Target, a phage protein from Clostridia: MREVPRPLTEEEREWLRQALSLLSTGEYLGGGRWVDAETGQVLPLDPPIDPEPYLAQIERLQVVDMCRCGDPGCHTVRFQHYRPGKSVALVHTNTLDGRQLIVFVDEETELLTELEVI

Starting design, a 94-residue minibinder: GLEEARRELNELREILLRLRERGRIEENSFQLSYNLANKIQHIIDRPQSEELMRIAKTDVEGLKRLIERNELPPQLIAPALLEIYQEIRDKARQ

Modelled complex:
């Protein structure tokens, strides 16, 4: 049985840093550029976001719940700031090993709520 | 039920493949969308409540229709699927 609450592992911290680094690129949701079919214009998906307010949260995060689905390769953790129904995706991208990396944030408080690798 | 939800997911994956073949979806967006459809499939392939199966069918069918009608830009498919995935994942945990 894994013990919670606990601090993040170094791997979990690295996943958050990797994901949050995409905020300044505008490619943090959906991972890419969009091509307008009529104009041919290549557009970023979303406006750039300063990642520092989120990066600064990492060292204070505690894991308070973990997914127990049993799916190999699934690594889903919830942080102490989680509130039911308030999480929205902040970053959705791929990991280097081909899994998906999703970082959730509370839409009202802007505090990080979940990290999911699937 | 289960067969209906599976059918909607299969049809969604076929739509995604056609978008990719025609250059209408960026490769990363395609990969994220396709993989989310597979993860939803994995959840519903386990024993689930009839309510969850109806939700899965309804949400995937609705998304599929938006895509077919060109009412959803391809870059928004992965975000929409992620919302569906999050709902199904959370319901399956109960």
């Amino acid at each position: 049985m894994r013990e919670v609450p606990r601090p993040l592992t170094e791997e979990e911290r690295e996943w958050l840093r990797q994901a949050l680094s995409l905020l300044s690129t505008g490619e943090y949701l959906g991972g890419g550029r969009w091509v307008d079919a009529e104009t041919g214009q290549v557009l970023p998906l979303d406006p750039p976001i300063d990642p520092e307010p989120y990066l600064a949260q990492i060292e204070r995060l505690q894991v308070v719940d973990m997914c127990r689905c049993g799916d190999p390769g699934c690594h889903t953790v919830r942080f102490q700031h989680y509130r039911p129904g308030k999480s929205v995706a902040l970053v959705h991208t791929n990991t280097l090993d081909g899994r998906q990396l999703i970082v959730f944030v509370d839409e009202e408080t802007e505090l990080l709520t979940e990290l999911e690798v699937i | 039920g289960l067969e209906e939800a599976r059918r909607e997911l299969n049809e969604l994956r076929e739509i995604l493949l056609r978008l990719r073949e025609r250059g209408r979806i960026e490769e990363n967006s395609f990969q994220l969308s396709y993989n989310l459809a597979n993860k939803i499939q994995h959840i519903i392939d386990r024993p689930q409540s009839e309510e969850l199966m109806r939700i899965a069918k309804t949400d995937v069918e609705g998304l599929k229709r938006l895509i077919e009608r060109n009412e959803l830009p391809p870059q928004l498919i992965a975000p929409a699927l992620l919302e569906i995935y999050q709902e199904i994942r959370d319901k399956a945990r109960q």

The site spanned the target's strands, including His92, Gln100, Phe104 and Glu116, and the loops around Gly30 and Asp71. The binder met it mainly with its second and fourth helices. All structures here were computed, and every binding outcome was judged from those models, not measured. Each round mutated the best design so far, called the reference.

## Round 1: positions 36 and 85

Here is what mutating binder leucine 36 to glutamate and tyrosine 85 to histidine did: it sharply lowered predicted affinity. Leu36 had rested against the target's His92 and Gln100, while Tyr85 had hydrogen-bonded to its Glu116 and leaned on Ile118. The variant could not be placed reliably, perhaps because a charge replaced a nonpolar contact, or because histidine lacks tyrosine's reach.

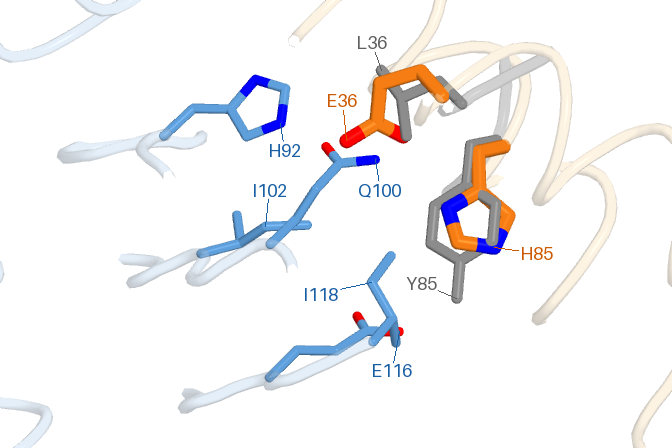
Leucine 36 to glutamate and tyrosine 85 to histidine, overlaid on the earlier pose, with old side chains gray, new ones orange, and target residues including His92 and Glu116 blue. In every panel, a dashed line is a polar contact in that particular model; a bond that most other predictions lack is treated as absent in the text.

## Round 2: positions 42 and 57

The variant with binder histidine 42 to arginine and lysine 57 to phenylalanine was predicted to bind more strongly than the reference. His42 had only grazed the target's Asp71, whereas the longer, positive arginine formed a salt bridge with it. Position 57 made no consistent contact either way, so the bridge was the likelier cause, though it was not tested alone. Both mutations were carried forward.

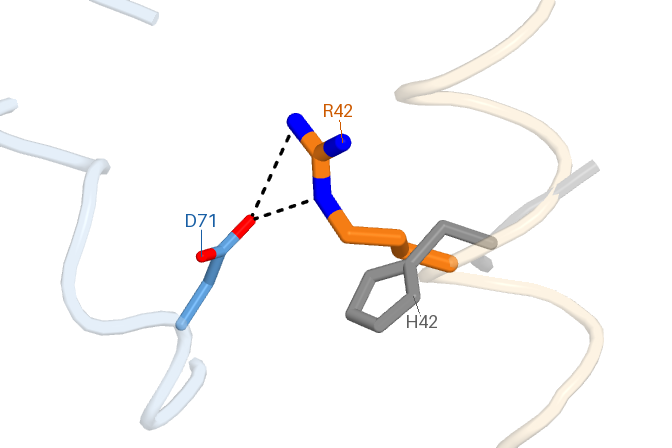
Histidine 42 to arginine beside the target's Asp71.

## Round 3: positions 32 and 36

Mutating binder leucine 32 to tyrosine and leucine 36 to threonine was worth a look, because it severely impaired modelled binding. These leucines, a turn apart on the second helix, had both touched the target's His92, and Leu32 also lay against Gly30 and Thr93. No dependable pose emerged; tyrosine may have been too bulky, or threonine too short and polar.

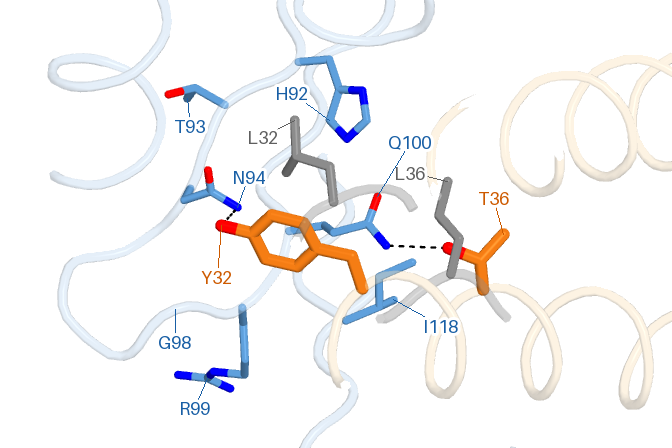
Leucine 32 to tyrosine and leucine 36 to threonine near the target's His92, Thr93 and Gln100.

## Round 4: positions 35 and 82

Mutating binder asparagine 35 to glutamine and leucine 82 to valine raised predicted affinity. Position 35 stayed against the target's Gln100, while position 82, on the fourth helix, traded the target's Ala89, His92 and Ile102 for Phe104. Binder Arg46 and Arg93 gained salt bridges to the target's Asp71 and Asp65, suggesting that the helices had settled differently. This became the reference.

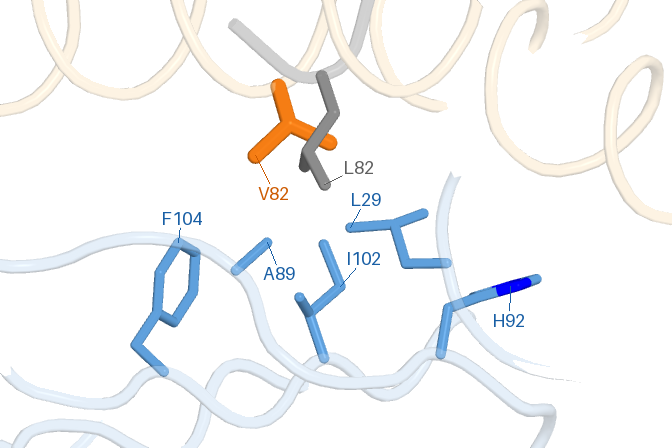
Leucine 82 to valine among the target's Ala89, His92, Ile102 and Phe104.

## Round 5: positions 39 and 75

With binder lysine 39 to serine and glutamine 75 to asparagine, the design appeared in the models to bind more strongly than the reference. Lys39 had paired with the target's Asp71; the small serine instead hydrogen-bonded to its Gln100. Position 75 remained peripheral. Binder Arg42 lost its Asp71 bridge, but binder Gln35 gained hydrogen bonds to the target's Asn94 and Gly98 backbone, which may have outweighed the lost charge pairs. Both mutations were kept.

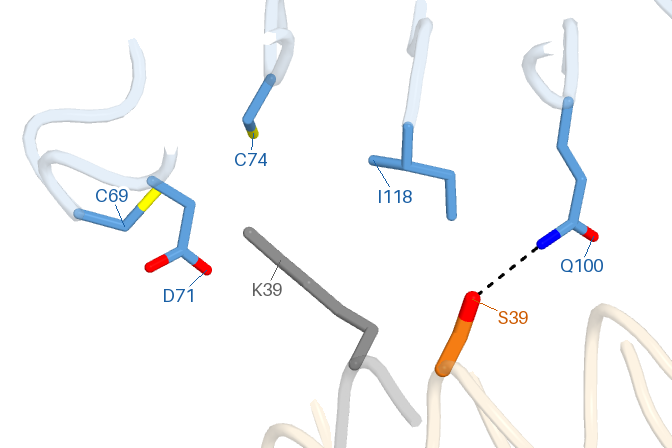
Lysine 39 to serine near the target's Asp71 and Gln100.

## Round 6: positions 82 and 85

Binder valine 82 to threonine with tyrosine 85 to leucine merited attention, because it greatly weakened predicted binding. Val82 had by now settled against the target's His92, and threonine put a hydroxyl at that nonpolar position. Leucine could not supply Tyr85's hydrogen bond to the target's Glu116. Either change might explain why no convincing complex formed.

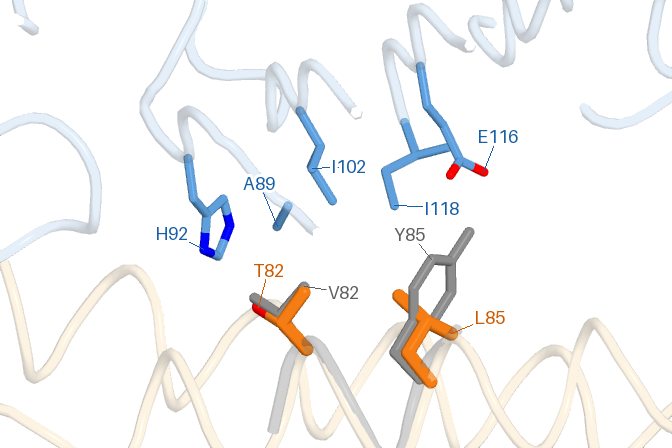
Valine 82 to threonine and tyrosine 85 to leucine, overlaid on the earlier pose near the target's His92 and Glu116.

## Round 7: positions 86 and 90

Here is what binder glutamine 86 to phenylalanine and aspartate 90 to leucine did: computed affinity fell steeply. Gln86 had hydrogen-bonded to the backbone of the target's Ser87, and Asp90 had formed a salt bridge with its Arg78. Hydrophobic side chains can do neither, which plausibly left the binding mode uncertain.

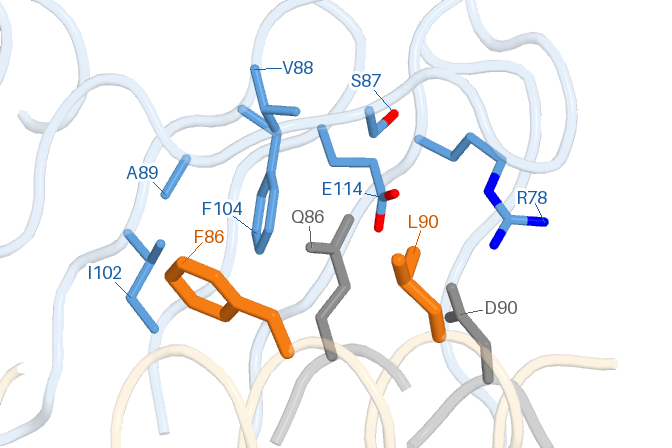
Glutamine 86 to phenylalanine and aspartate 90 to leucine near the target's Arg78, Ser87 and Phe104.

## Round 8: positions 82 and 89

The variant carrying binder valine 82 to histidine and arginine 89 to histidine was expected to bind far less strongly than the reference, and had no reliable pose. Arg89 had bridged the target's Glu114 and Glu116, a job poorly suited to a shorter, mostly neutral histidine. At 82, a polar ring may also have crowded the target's His92.

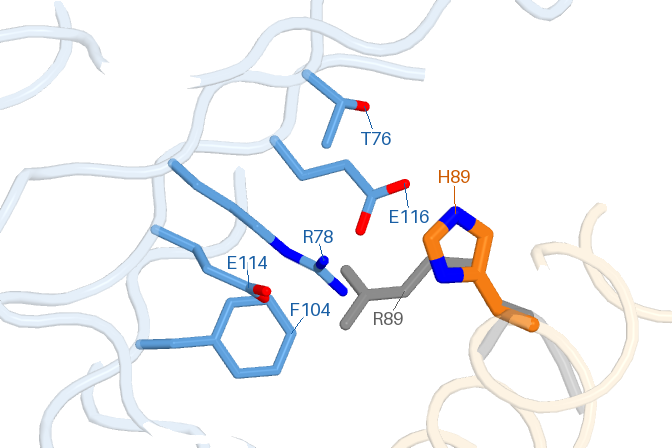
Arginine 89 to histidine, overlaid on the earlier pose near the target's Glu114 and Glu116.

## Round 9: positions 35 and 85

Binder glutamine 35 to glycine with tyrosine 85 to alanine deserved a look, because it badly impaired modelled binding. The truncations removed the amide that reached the target's Asn94 and Gly98 and the ring that covered its Glu116 and Ile118. Glycine also tends to destabilize helices. The variant found no trustworthy placement.

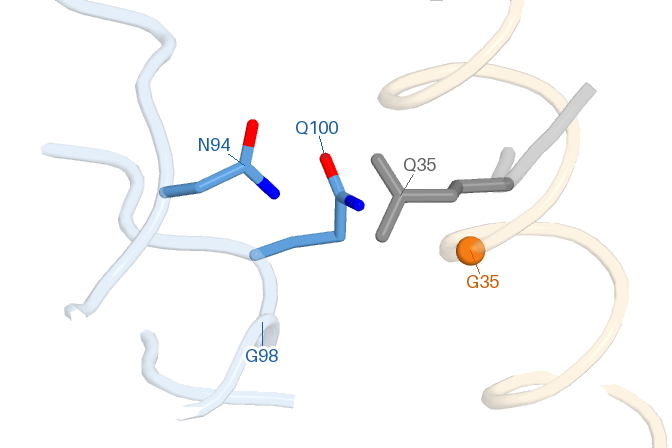
Glutamine 35 to glycine near the target's Asn94, Gly98 and Gln100.

## Round 10: positions 26 and 28

Mutating binder glutamate 26 to threonine and asparagine 28 to lysine left predicted affinity essentially unchanged. Loop residue Glu26 had lain against the target's Gly32 and Trp34, whereas threonine merely brushed Arg33. Position 28 moved its hydrogen bond from the target's Gly30 backbone to that of Glu27. This edge seemed to tolerate rearrangement, and the reference stayed.

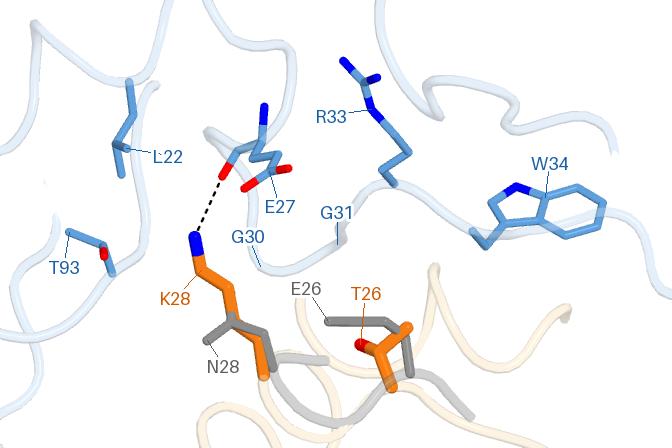
Glutamate 26 to threonine and asparagine 28 to lysine near the target's Glu27, Gly30 and Trp34.

## Round 11: positions 32 and 36

The variant with binder leucine 32 to phenylalanine and leucine 36 to glutamine was predicted to bind far more weakly than the reference. An aromatic ring may not have fitted where Leu32 met the target's Gly30, His92 and Thr93, and glutamine made Leu36's contact surface polar. With no credible pose, the two effects could not be separated.

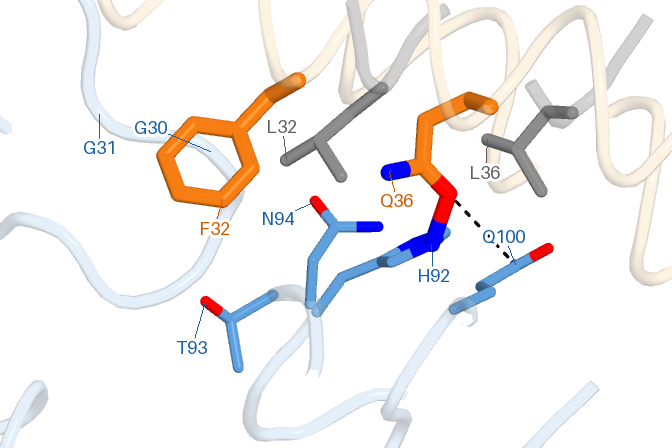
Leucine 32 to phenylalanine and leucine 36 to glutamine near the target's Gly30, His92 and Gln100.

## Round 12: positions 25 and 36

Binder isoleucine 25 to valine with leucine 36 to methionine was worth examining, because it hardly moved computed binding. Position 25 lost only a glancing contact with the target's Trp34. Methionine lost the target's Gln100 but still rested on His92, suggesting that a flexible hydrophobic chain could stand in for leucine. Neither mutation was kept.

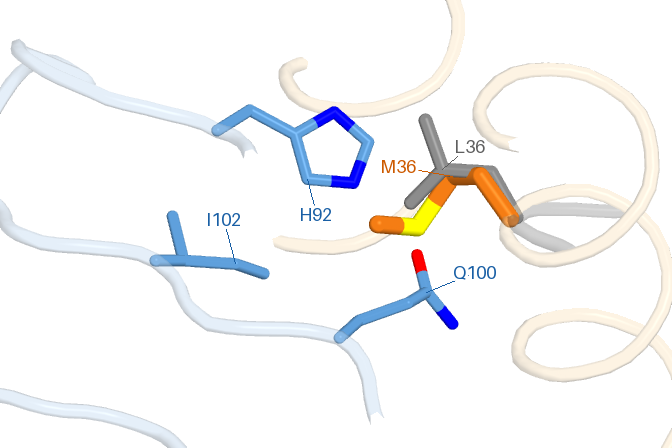
Leucine 36 to methionine beside the target's His92, Gln100 and Ile102.

## Round 13: positions 24 and 25

Here is what binder arginine 24 to glutamate and isoleucine 25 to methionine did: they lowered predicted affinity. Arg24 had formed salt bridges with the target's Asp36 and Glu38, which a glutamate would probably repel. Neither new residue held a contact, and backbone hydrogen bonds from binder Gly23 and Ser29 disappeared too.

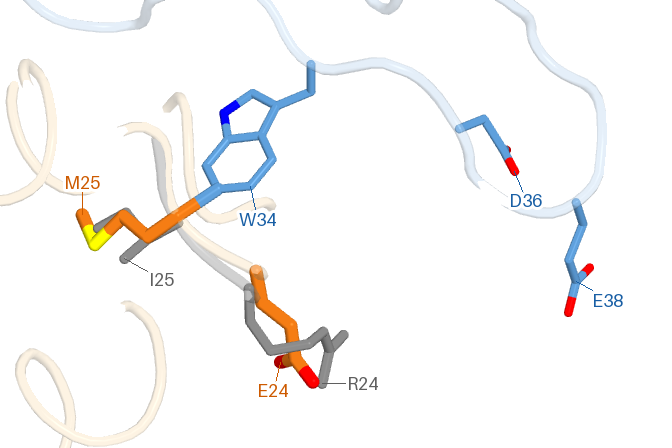
Arginine 24 to glutamate and isoleucine 25 to methionine near the target's Trp34, Asp36 and Glu38.

## Round 14: positions 26 and 35

With binder glutamate 26 to leucine and glutamine 35 to asparagine, modelled binding was weaker than in the reference. Leu26 kept the target's Gly32 and Trp34 and added Gly31. Asn35, one carbon shorter than glutamine, stayed on the target's Gln100 but no longer bonded to Asn94 or Gly98. That lost reach was a plausible cause, although binder Ser29 and Leu32 also let go of the target's Gly30.

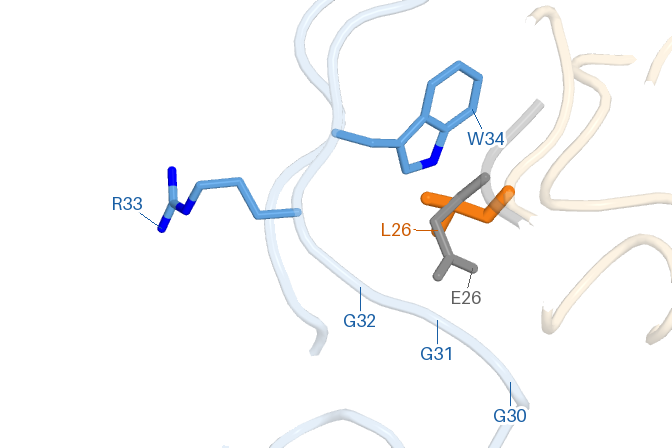
Glutamate 26 to leucine near the target's Gly31, Gly32 and Trp34.

## Round 15: positions 32 and 36

Binder leucine 32 to alanine with leucine 36 to threonine merited a look, because it sharply reduced predicted binding and left the pose unresolved. Both side chains shrank, probably leaving the target's His92 poorly covered. Since threonine was also present in round 3, it could have accounted for both results, whatever the size of residue 32.

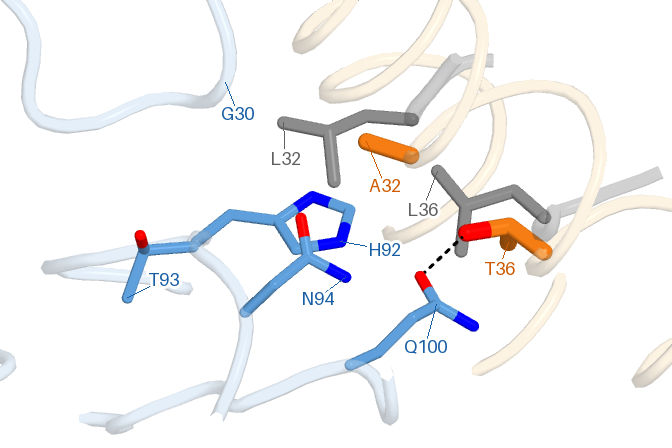
Leucine 32 to alanine and leucine 36 to threonine near the target's His92, Thr93 and Gln100.

## Round 16: positions 46 and 89

Mutating binder arginine 46 to lysine and arginine 89 to tyrosine greatly lowered computed affinity, and no firm pose remained. Lysine preserved the charge that had paired with the target's Asp71, whereas tyrosine removed the one facing its Glu114 and Glu116. Position 89 was therefore the stronger suspect, though neither change was isolated.

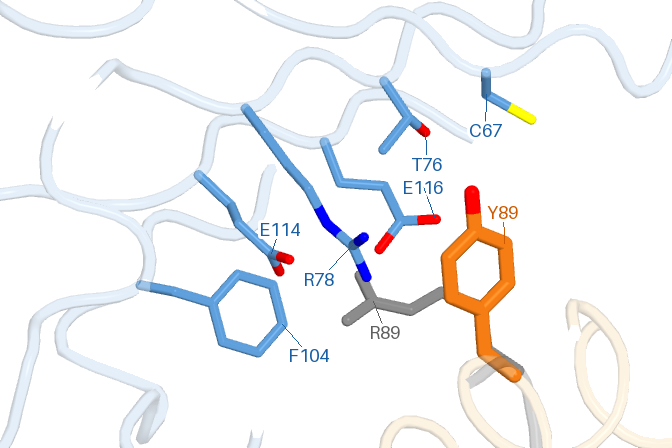
Arginine 89 to tyrosine, overlaid on the earlier pose near the target's Arg78, Glu114 and Glu116.

## Round 17: positions 29 and 35

The variant with binder serine 29 to valine and glutamine 35 to arginine was expected to bind much less strongly than the reference. Ser29 had shared a backbone hydrogen bond with the target's Gly30, an approach that branched valine might hinder. Arginine may have been too large for Gln35's place among the target's Asn94, Gly98 and Gln100. The models offered no dependable complex to tell which.

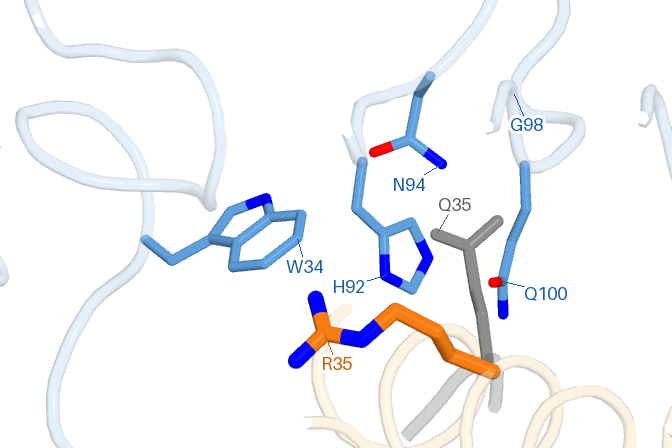
Glutamine 35 to arginine near the target's Asn94, Gly98 and Gln100.

## Round 18: positions 25 and 26

Binder isoleucine 25 to tyrosine with glutamate 26 to tyrosine was worth a look, because it impaired predicted binding. Tyr26 lay against the target's Arg33 and Trp34, while Tyr25 only skimmed Val35. Binder Arg24 lost its bridge to the target's Asp36, so the two rings may have displaced the loop.

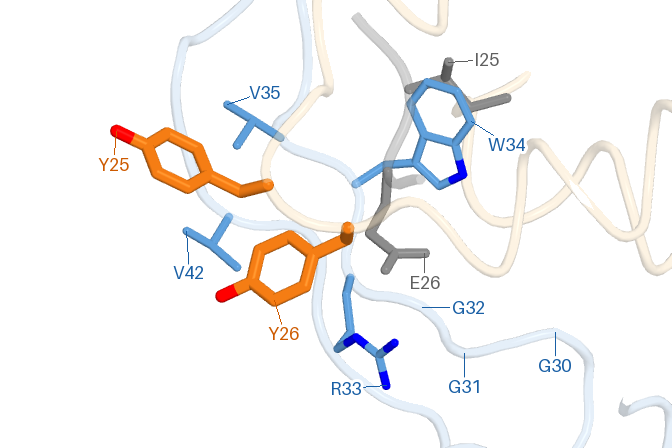
Isoleucine 25 to tyrosine and glutamate 26 to tyrosine near the target's Arg33, Trp34 and Val35.

## What the predictions favored

The best design came from round 5, carried the mutations of rounds 2, 4 and 5, and was predicted to bind far better than the start: GLEEARRELNELREILLRLRERGRIEENSFQLSYQLANSIQRIIDRPQSEELMRIAFTDVEGLKRLIERNELPPNLIAPALVEIYQEIRDKARQ

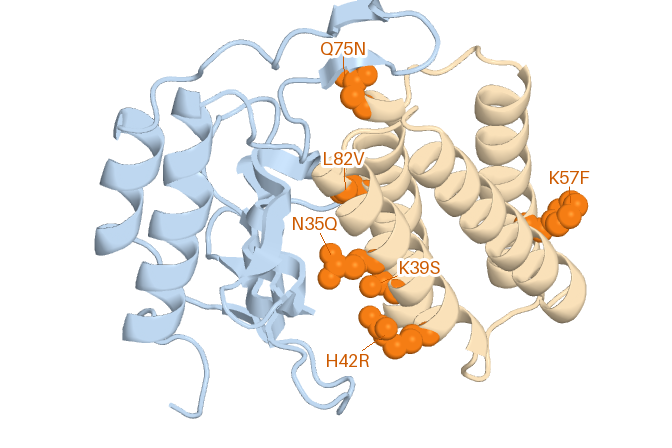
The final complex, with the target pale blue, the binder pale orange, and side chains that differ from the start as orange spheres.

Mutations always came in pairs, so these preferences were inferred. Around the target's His92, the predictions favored moderately sized hydrophobic binder residues: leucine at 32, leucine or methionine at 36, and valine at 82. Beside them, they favored neutral hydrogen bonders, with Gln35 reaching the target's Asn94 and Gly98 and Ser39 meeting its Gln100.

On the binder's fourth helix, they favored Tyr85 and Arg89 against the target's Glu116 and Glu114, Gln86 against its Ser87 backbone, and Asp90 against its Arg78. At the edges, binder Arg24 and Arg46 suited the target's acidic Asp36, Glu38 and Asp71, while binder positions 25, 26 and 28 allowed some variation.

The changes to avoid, by these predictions, were polar residues at binder positions 36 or 82, replacing Tyr85 or Arg89, shortening or enlarging Gln35, making 86 and 90 hydrophobic together, reversing the charge at 24, and putting aromatic rings at both 25 and 26.